The starting design is an antibody Fv that sits against an acyl carrier protein from Bacillus. Its heavy chain covers a largely helical patch, while its light chain meets the target's N-terminal tail.

Target: MQKGPMLMENNIEESLRNILSEISDNQNTFSIDDNEEINLNSIEFIKLIVELENYFGIEFDAEQLIDSNYNTIRKLVTFIKEKL

Starting design: VH: QVQLQQSGAELARPGASVKLSCKATGYDFKYYYIQWVKQRPGQGMEWIGAIDPYFGTTRYTQKFKGKATLTADKSSSTAFMQLRSLASEDSAVYYCARQKHPNGLVDFAYWGQGTTLTVSS VL: QAVVTQESALTTSPGETVTLTCRSSTGAVTTSNYANWVQEKPDHLFTGLIGGTSNRLPGVPARFSGSLIGDKAALTITGAQTEDEAIYFCALAYDDIWVFGGGTKLTVL

Structure prediction before any mutation:
């Protein structure tokens, strides 16, 4: 399947950070280091996963949908890139 | 059913501005880009630009920077294109088309029916 | 800006296989150009056929396929039908903008 980069100014990391900041009303989440742990409660985590799936058109692995697998910007960007 | 319903034909004078609309139904509007294409008889099709309704960000072909302004209203699921400083070369049929966004499968699967703009003195 | 070139017209017959091509002025077409094929039927009825070089879009008949052939993107119609008479546009991405070809008028006699 060919993936297209019909890209706006945003890249994957920037889009992810913007979505995260909308979900977590915490202004620090936009500037968090990409290896630093993102502290989300269970509801916020599920909202994030659903929104990322919809925005990027991807599916996360349900059986591995554990917060620690996706708890940094770097892990999320890596996973999104692999699925695109 | 994915549908893009464009606004009706426009007649304008040189120097005026016009705002064309593209109403989306049948899908979640904010998750797909809306692209705009110009078609003049005998001159083929020109890609104008695109808008990401989720963030409101835009991209334009250089020729249309300053000529076209793309906006989107998530609450009405409607994309808009404003064309300013109209001239005879702006007379054309304008299409909106949906693209899965971002970095997803790039396609022009779904198109609006087109809006005819005639600029005459 | 890049120029995208297509055959101006092609004629085929029902049941025949026909291939339309799409050439870039900047060099060989690659998967990074994300070639798209769009069909225009009378009264400005546009429908996408192929995206990302070879991905058939939803609802598109299996007789339509996309590929790279040599330095060009190609749309192949295997077993053309009379309803396939239309104008076919290709579009190539250059970075994050698109350039359309001039379109190929396909006649099915």
């Amino acid at each position: 399947m060919q993936k297209g980069p019909m890209l706006m100014e945003n890249n994957i990391e920037e889009s992810l950070r913007n979505i995260l900041s909308e979900i977590s009303d915490n202004q620090n989440t936009f500037s968090i280091d990409d290896n630093e742990e993102i502290n989300l409660n269970s509801i916020e985590f599920i909202k994030l996963i659903v929104e990322l799936e919809n925005y990027f058109g991807i599916e996360f692995d349900a059986e591995q949908l554990i917060d620690s697998n996706y708890n940094t910007i770097r892990k999320l960007v890596t996973f999104i890139k692999e699925k695109l | 059913q994915v549908q893009l319903q464009q606004s009706g034909a426009e007649l304008a004078r040189p120097g005026a501005s016009v705002k064309l609309s593209c109403k989306a139904t049948g899908y979640d509007f904010k998750y797909y880009y809306i692209q705009w294409v110009k078609q003049r008889p005998g001159q083929g099709m020109e890609w104008i630009g695109a808008i990401d309704p989720y963030f409101g960000t835009t991209r334009y072909t250089q020729k249309f920077k300053g000529k076209a302004t793309l906006t989107a209203d998530k609450s009405s699921s409607t994309a808009f294109m404003q064309l300013r400083s109209l001239a005879s070369e702006d007379s054309a049929v304008y299409y909106c088309a949906r693209q899965k966004h971002p970095n997803g499968l790039v396609d022009f699967a779904y198109w609006g029916q087109g809006t005819t703009l005639t600029v005459s003195s | 800006q890049a120029v995208v070139t297509q055959e101006s017209a092609l004629t085929t017959s029902p049941g025949e296989t026909v291939t339309l091509t799409c050439r870039s002025s900047t060099g060989a077409v690659t998967t990074s150009n994300y070639a798209n094929w769009v069909q225009e039927k009378p009264d400005h009825l546009f429908t996408g056929l192929i995206g990302g070089t070879s991905n058939r879009l939803p609802g598109v008949p299996a007789r339509f396929s996309g590929s790279l052939i040599g330095d060009k993107a190609a749309l192949t119609i295997t077993g053309a039908q009379t309803e396939d008479e239309a104008i076919y546009f290709c579009a190539l991405a250059y970075d994050d903008i698109w350039v359309f070809g001039g379109g190929t008028k396909l006649t099915v006699l």

All structures and binding effects here are computed, not measured. Numbering runs sequentially along each chain; binder residues are marked heavy or light, and all others belong to the target.

Heavy Tyr31 and heavy Tyr54 both hydrogen-bond to Glu51 and lean against Tyr55, while light Tyr34 lies along the tail. Each mutant is built from the best design so far, the incumbent.

## Heavy Y33N and Q99I

What do heavy Y33N and Q99I do to predicted binding? The effect is neutral, so neither is kept. Heavy Tyr33 only grazes Leu7, and neither replacement holds the target. Heavy Val106 gains contact with Pro5, without evident benefit.

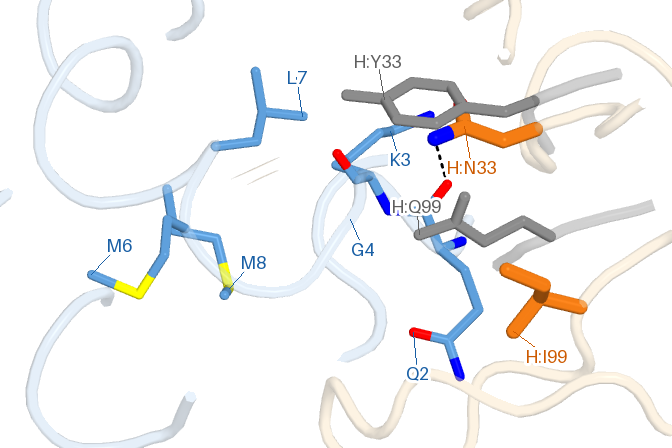
Heavy Y33N and Q99I near Met6, Leu7 and Met8, with old side chains gray, new ones orange and target residues blue. These views use one predicted model apiece and draw its polar contacts as dashes; some don't hold up in repeat predictions, and the text doesn't count them.

## Heavy F55M and Q99V

Imagine the incumbent with heavy F55M and Q99V: how would affinity compare? It is predicted to be higher, and both carry forward. Flexible heavy Met55 keeps the ring's contacts with Ser15, Asn18 and Tyr55 and adds Ile19. Heavy Val99 makes no lasting contact, so any contribution is probably indirect. Nearby, heavy Pro102 trades Phe56 for Met6.

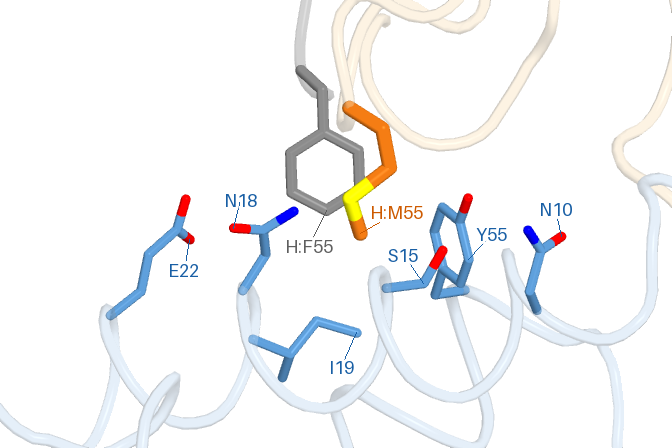
Heavy F55M beside Ser15, Asn18, Ile19 and Tyr55.

## Heavy D52N, M55F and G104R

Do heavy D52N, M55F and G104R make the binder stick better? Yes, predicted binding improves, making this the incumbent. The pose shifts: heavy Asn52 keeps the hydrogen bond to Tyr55 and adds one to Glu9, which heavy Thr57 and the restored heavy Phe55 also reach. Heavy Arg104 rests on Pro5 and bonds to the Phe56 backbone, whereas glycine only skimmed the tail. Removing a negative charge plausibly lets Glu9 approach, though the credit cannot be divided.

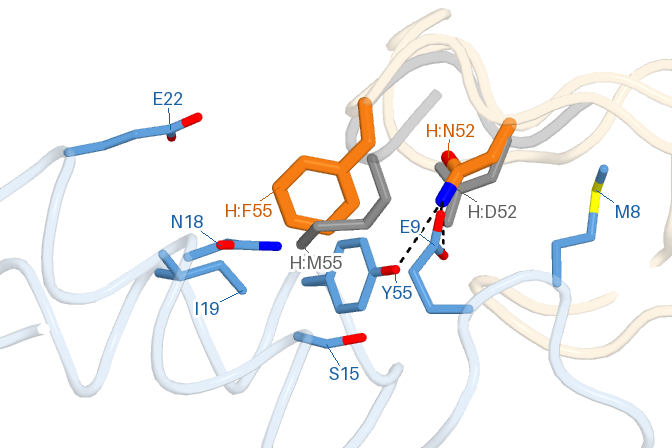
Heavy M55F and D52N with Met8, Glu9 and Tyr55.

## Heavy Y31H and P102T

Where does the mutant with heavy Y31H and P102T stand? Far behind the incumbent in predicted binding. No reliable pose emerges. Histidine may fall short of Glu51, and replacing heavy Pro102, which rests on Gly57, may loosen its loop.

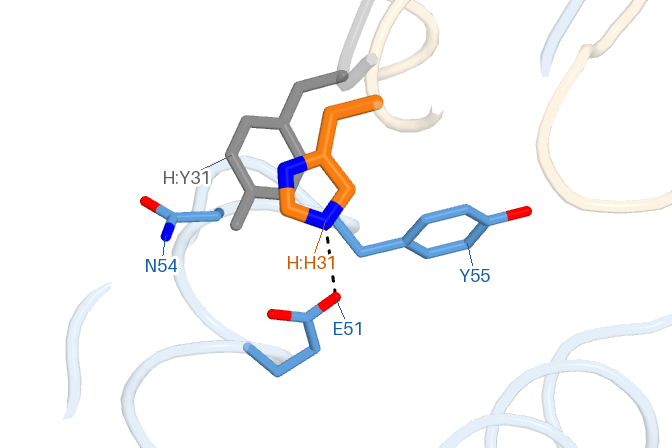
Heavy Y31H with Glu51, Asn54 and Tyr55.

## Heavy F55R and R104Y

Are heavy F55R and R104Y an improvement or a regression? A large predicted regression, with no dependable pose. The first puts a charge where a ring lay against Ser15, Asn18 and Tyr55; the second removes the arginine that bonded to the Phe56 backbone. Either could be costly.

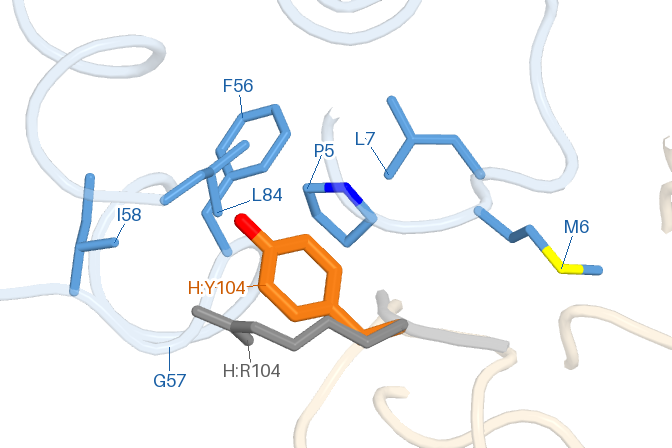
Heavy R104Y overlaid on the incumbent's pose, near Pro5 and Phe56.

## Heavy Y33Q, Y54F and L105F

What is the effect of heavy Y33Q, Y54F and L105F? Strongly negative for modelled binding. Heavy Gln33 lets go of Met8. Heavy Phe54 still packs but lacks the hydroxyl that bonded to Glu22 and Glu51. Heavy Phe105 touches Pro5, giving up leucine's backbone pairing with Met6. Lost hydrogen bonds are the likely common thread.

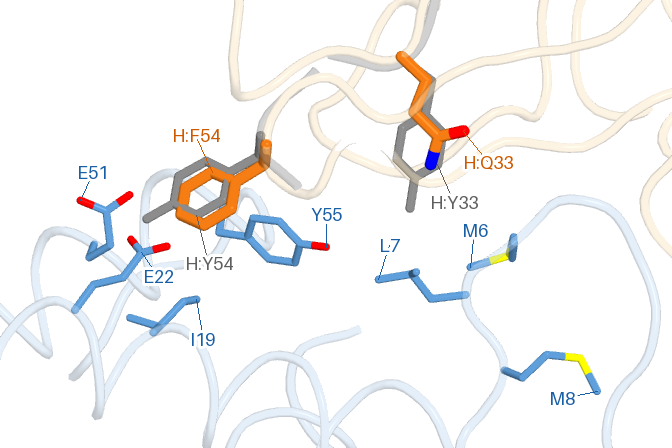
Heavy Y54F and Y33Q with Met8, Glu22 and Glu51.

## Heavy Y54A, light Y34M

Suppose only heavy Y54A and light Y34M are introduced: what happens to affinity? It is predicted to fall sharply. The pose is uncertain, but alanine cannot fill the space between Ile19 and Tyr55 as a ring does, and methionine lacks a hydroxyl to offer the Gly4 backbone.

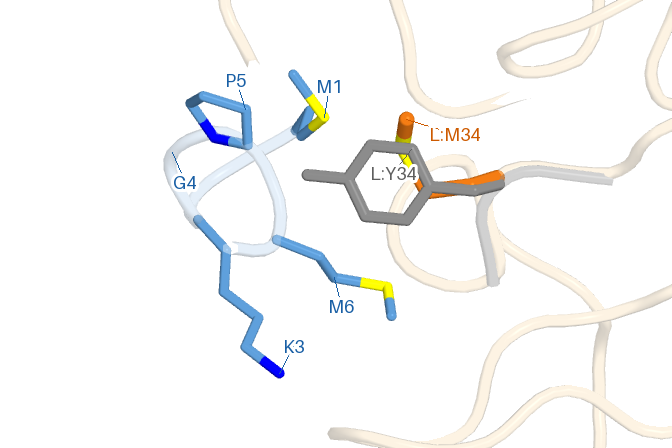
Light Y34M overlaid on the incumbent's pose, beside Gly4, Pro5 and Met6.

## Heavy Y31N, Y33V and N52K

Do heavy Y31N, Y33V and N52K tighten the grip? No, computed binding weakens. Heavy Asn31 touches only Asn54, losing Glu51 and Tyr55. Heavy Val33 still meets Met8 but without the backbone bond. Despite its complementary charge, heavy Lys52 does not pair with Glu9, and heavy Thr57 loses that partner too.

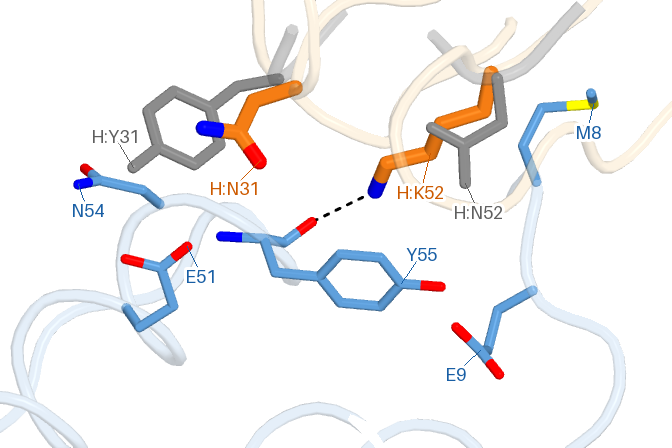
Heavy N52K and Y31N with Glu9, Glu51, Asn54 and Tyr55.

## Heavy Y31D and R59Q

Where do heavy Y31D and R59Q leave the design? Far behind, by prediction, and without a settled pose. Aspartate would probably repel Glu51, heavy Tyr31's partner, while glutamine may miss the backbone of Leu7 and Met8 that heavy Arg59 reaches.

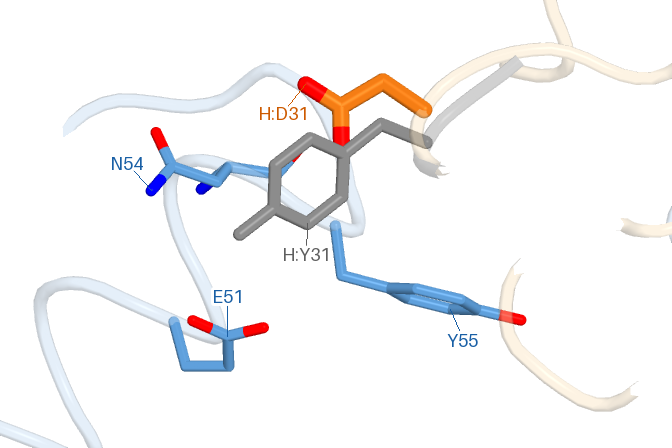
Heavy Y31D overlaid on the incumbent's pose, near Glu51, Asn54 and Tyr55.

## Heavy Y31H, light Y34W

Is heavy Y31H with light Y34W a step forward or back? A long step back in predicted binding. The binder sits differently: heavy His31 loses Glu51 and only brushes Tyr55, while the bulkier light Trp34 lies on Leu7 and Met8 instead of Gly4 and Met6.

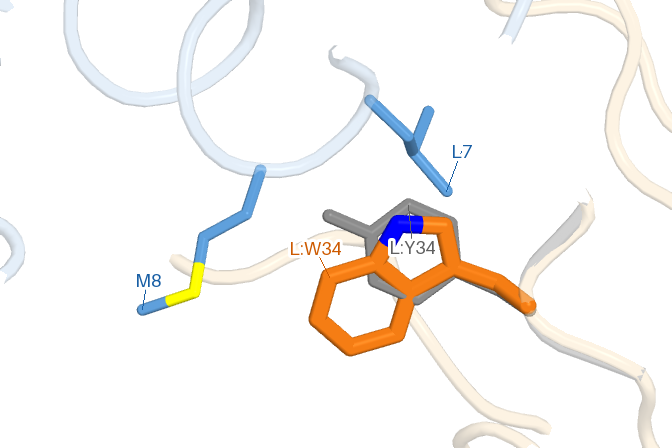
Light Y34W near Leu7 and Met8, with the incumbent overlaid on the mutant's pose.

## Light Y34N and D95R

How do light Y34N and D95R affect binding? The predicted effect is strongly negative. Light Asn34 loses the Gly4 bond and most of the packing against Met6. Light position 95 scarcely meets Met6 before or after, making the missing tyrosine the likelier cause.

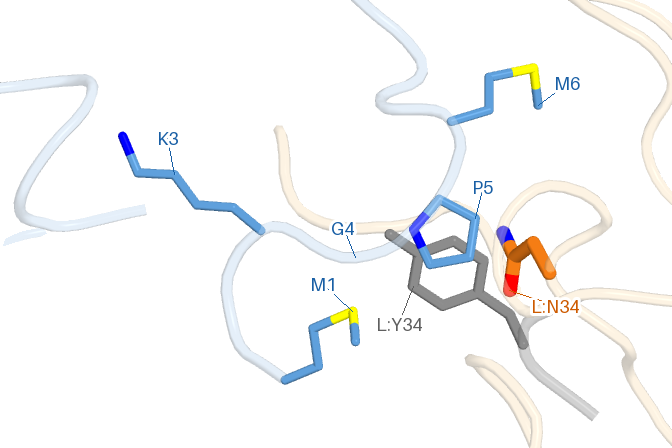
Light Y34N beside Gly4, Pro5 and Met6.

## Heavy N52V and P102I, light D96V

Picture heavy N52V and P102I together with light D96V: how does affinity compare? It is expected to be much lower, and no trustworthy pose appears. Valine cannot reproduce heavy Asn52's bonds to Glu9 and Tyr55, and isoleucine may reshape the loop over Gly57. Light Asp96 has little contact to lose.

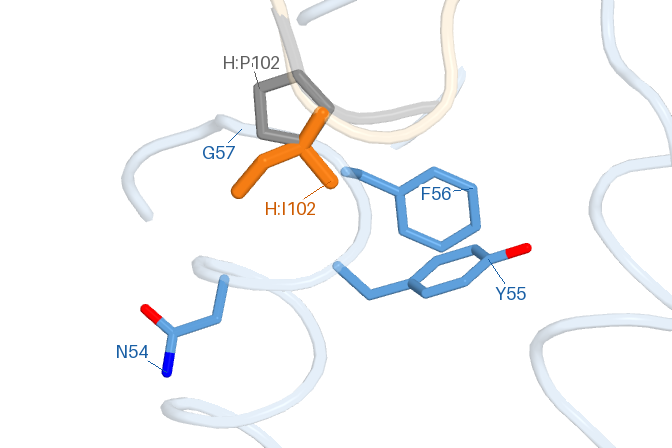
Heavy P102I overlaid on the incumbent's pose, near Tyr55, Phe56 and Gly57.

## Heavy N52D, K100L and R104Q

Do heavy N52D, K100L and R104Q help the binder hold on? No, predicted binding is worse. Heavy Asp52 still bonds to Tyr55 but sets a negative charge beside Glu9, suggesting repulsion. Heavy Gln104 loses the Phe56 backbone bond, and heavy position 100 has no stable contact either way.

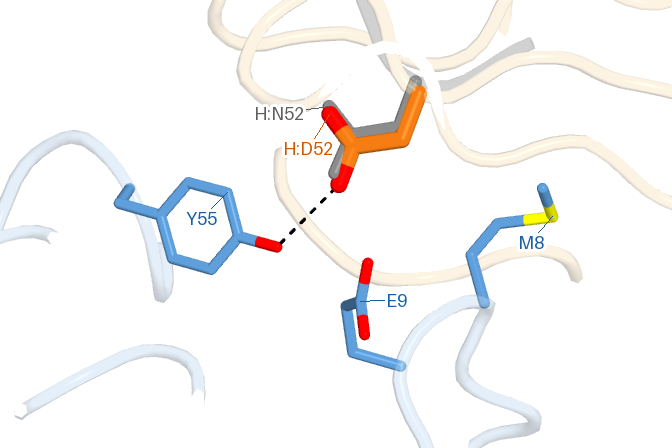
Heavy N52D with Met8, Glu9 and Tyr55.

## Heavy Y54F and R104N

Where does heavy Y54F with R104N place? Far behind the incumbent in computed binding. Without a reliable pose, the explanation is tentative: the hydroxyl serving Glu22 and Glu51 is gone, and asparagine may be too short to reach Phe56.

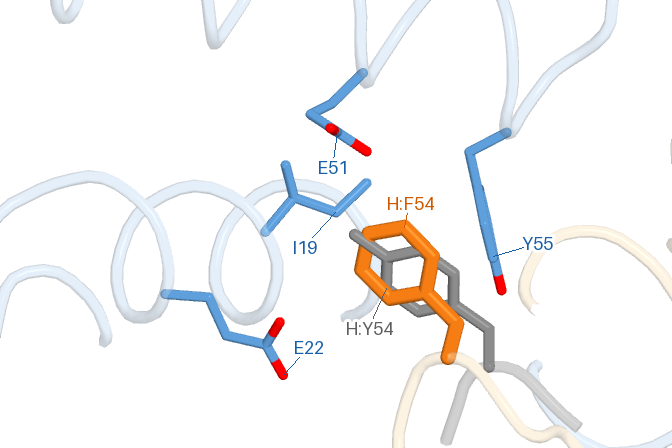
Heavy Y54F among Ile19, Glu22, Glu51 and Tyr55.

## Heavy Y54T, light D95W

Are heavy Y54T and light D95W a gain or a loss? A large predicted loss, with the pose unresolved. Threonine keeps a hydroxyl but probably cannot deliver it to the glutamates. Tryptophan adds bulk near Met6, with unknown effect.

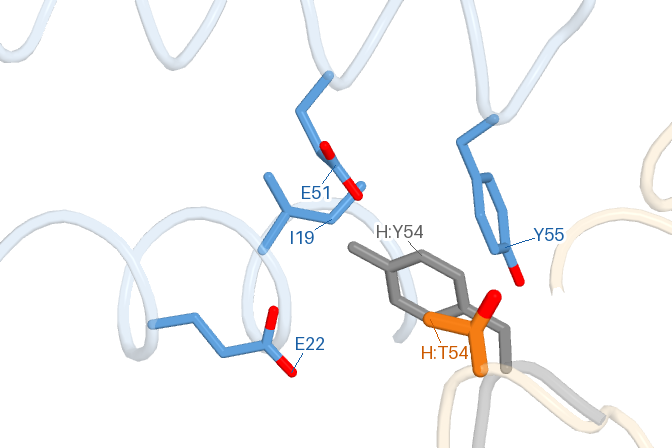
Heavy Y54T among Ile19, Glu22, Glu51 and Tyr55.

## Heavy Y33W and Y54P

What effect do heavy Y33W and Y54P have? A strongly negative one on predicted binding, leaving no convincing pose. Proline removes heavy Tyr54's ring and hydroxyl and may distort the loop, while tryptophan may crowd Met8.

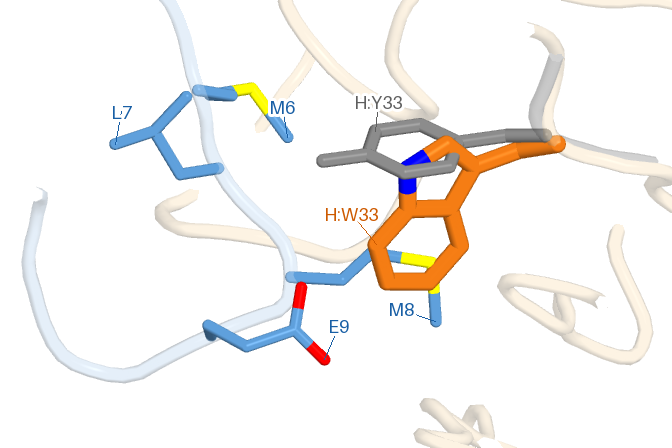
Heavy Y33W overlaid on the incumbent's pose, near Leu7, Met8 and Glu9.

## Heavy Y31R, A50V and N103D

Imagine adding heavy Y31R, A50V and N103D: where would affinity land? Much lower, by prediction, with no clear pose. Arginine could complement Glu51 but sacrifices heavy Tyr31's ring. Valine may crowd Met8, and aspartate brings a charge where heavy Asn103 nestles against Tyr55 and Phe56.

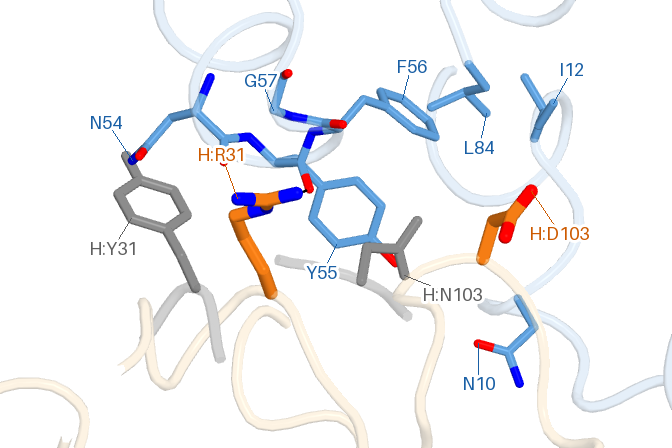
Heavy Y31R and N103D with Asn54, Tyr55 and Phe56.

## Heavy Y33L and H101R

Do heavy Y33L and H101R make the binder stick better? Yes, predicted binding improves, and both are kept. Heavy Leu33 gives up tyrosine's backbone bond but retains hydrophobic contact with Met8. Heavy Arg101 bonds to the Gly57 backbone, whereas histidine had no steady partner. Its longer reach may explain the gain, although neither mutation is tested alone.

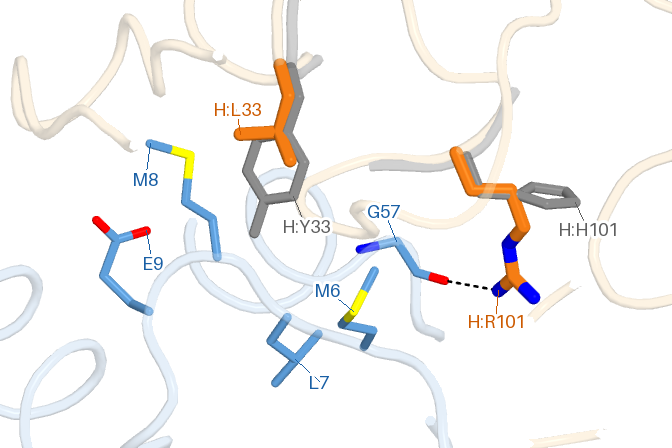
Heavy Y33L and H101R with Met8, Glu9 and Gly57.

## What the target wants

The best design carries heavy Y33L, D52N, Q99V, H101R and G104R. It is predicted to bind far better than the start, with a confidently modelled interface.

Final design: VH: QVQLQQSGAELARPGASVKLSCKATGYDFKYYLIQWVKQRPGQGMEWIGAINPYFGTTRYTQKFKGKATLTADKSSSTAFMQLRSLASEDSAVYYCARVKRPNRLVDFAYWGQGTTLTVSS VL: QAVVTQESALTTSPGETVTLTCRSSTGAVTTSNYANWVQEKPDHLFTGLIGGTSNRLPGVPARFSGSLIGDKAALTITGAQTEDEAIYFCALAYDDIWVFGGGTKLTVL

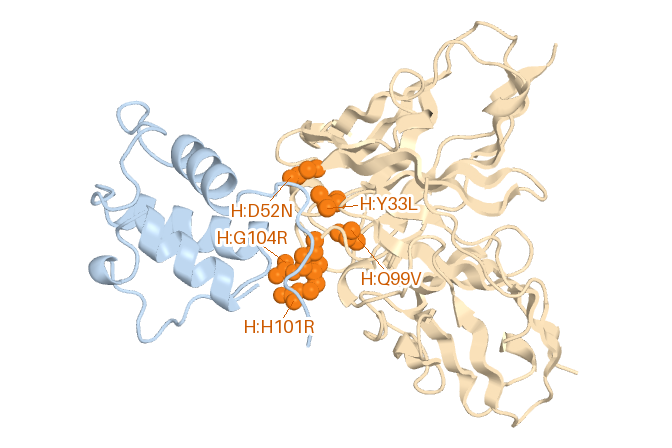
The final complex, with the target pale blue, the binder pale orange and side chains changed from the start as orange spheres.

On the helical patch, the predictions favor tyrosines at heavy 31 and 54, their rings against Tyr55 and their hydroxyls toward the glutamates. Every mutant replacing either fares worse, though always alongside other mutations. Heavy 55 suits a hydrophobic side chain, and heavy 52 a neutral amide bridging Glu9 and Tyr55.

Along the loops, they favor arginines at heavy 101 and 104 for the backbone of Gly57 and Phe56, leucine at heavy 33 against Met8, and light Tyr34 holding Gly4 and Met6. Heavy Leu105 and heavy Arg59 further secure the tail's backbone. They argue against placing acids beside Glu9 or Glu51, shortening heavy Arg104, or replacing the tyrosines at heavy 31, heavy 54 and light 34, even with other aromatics.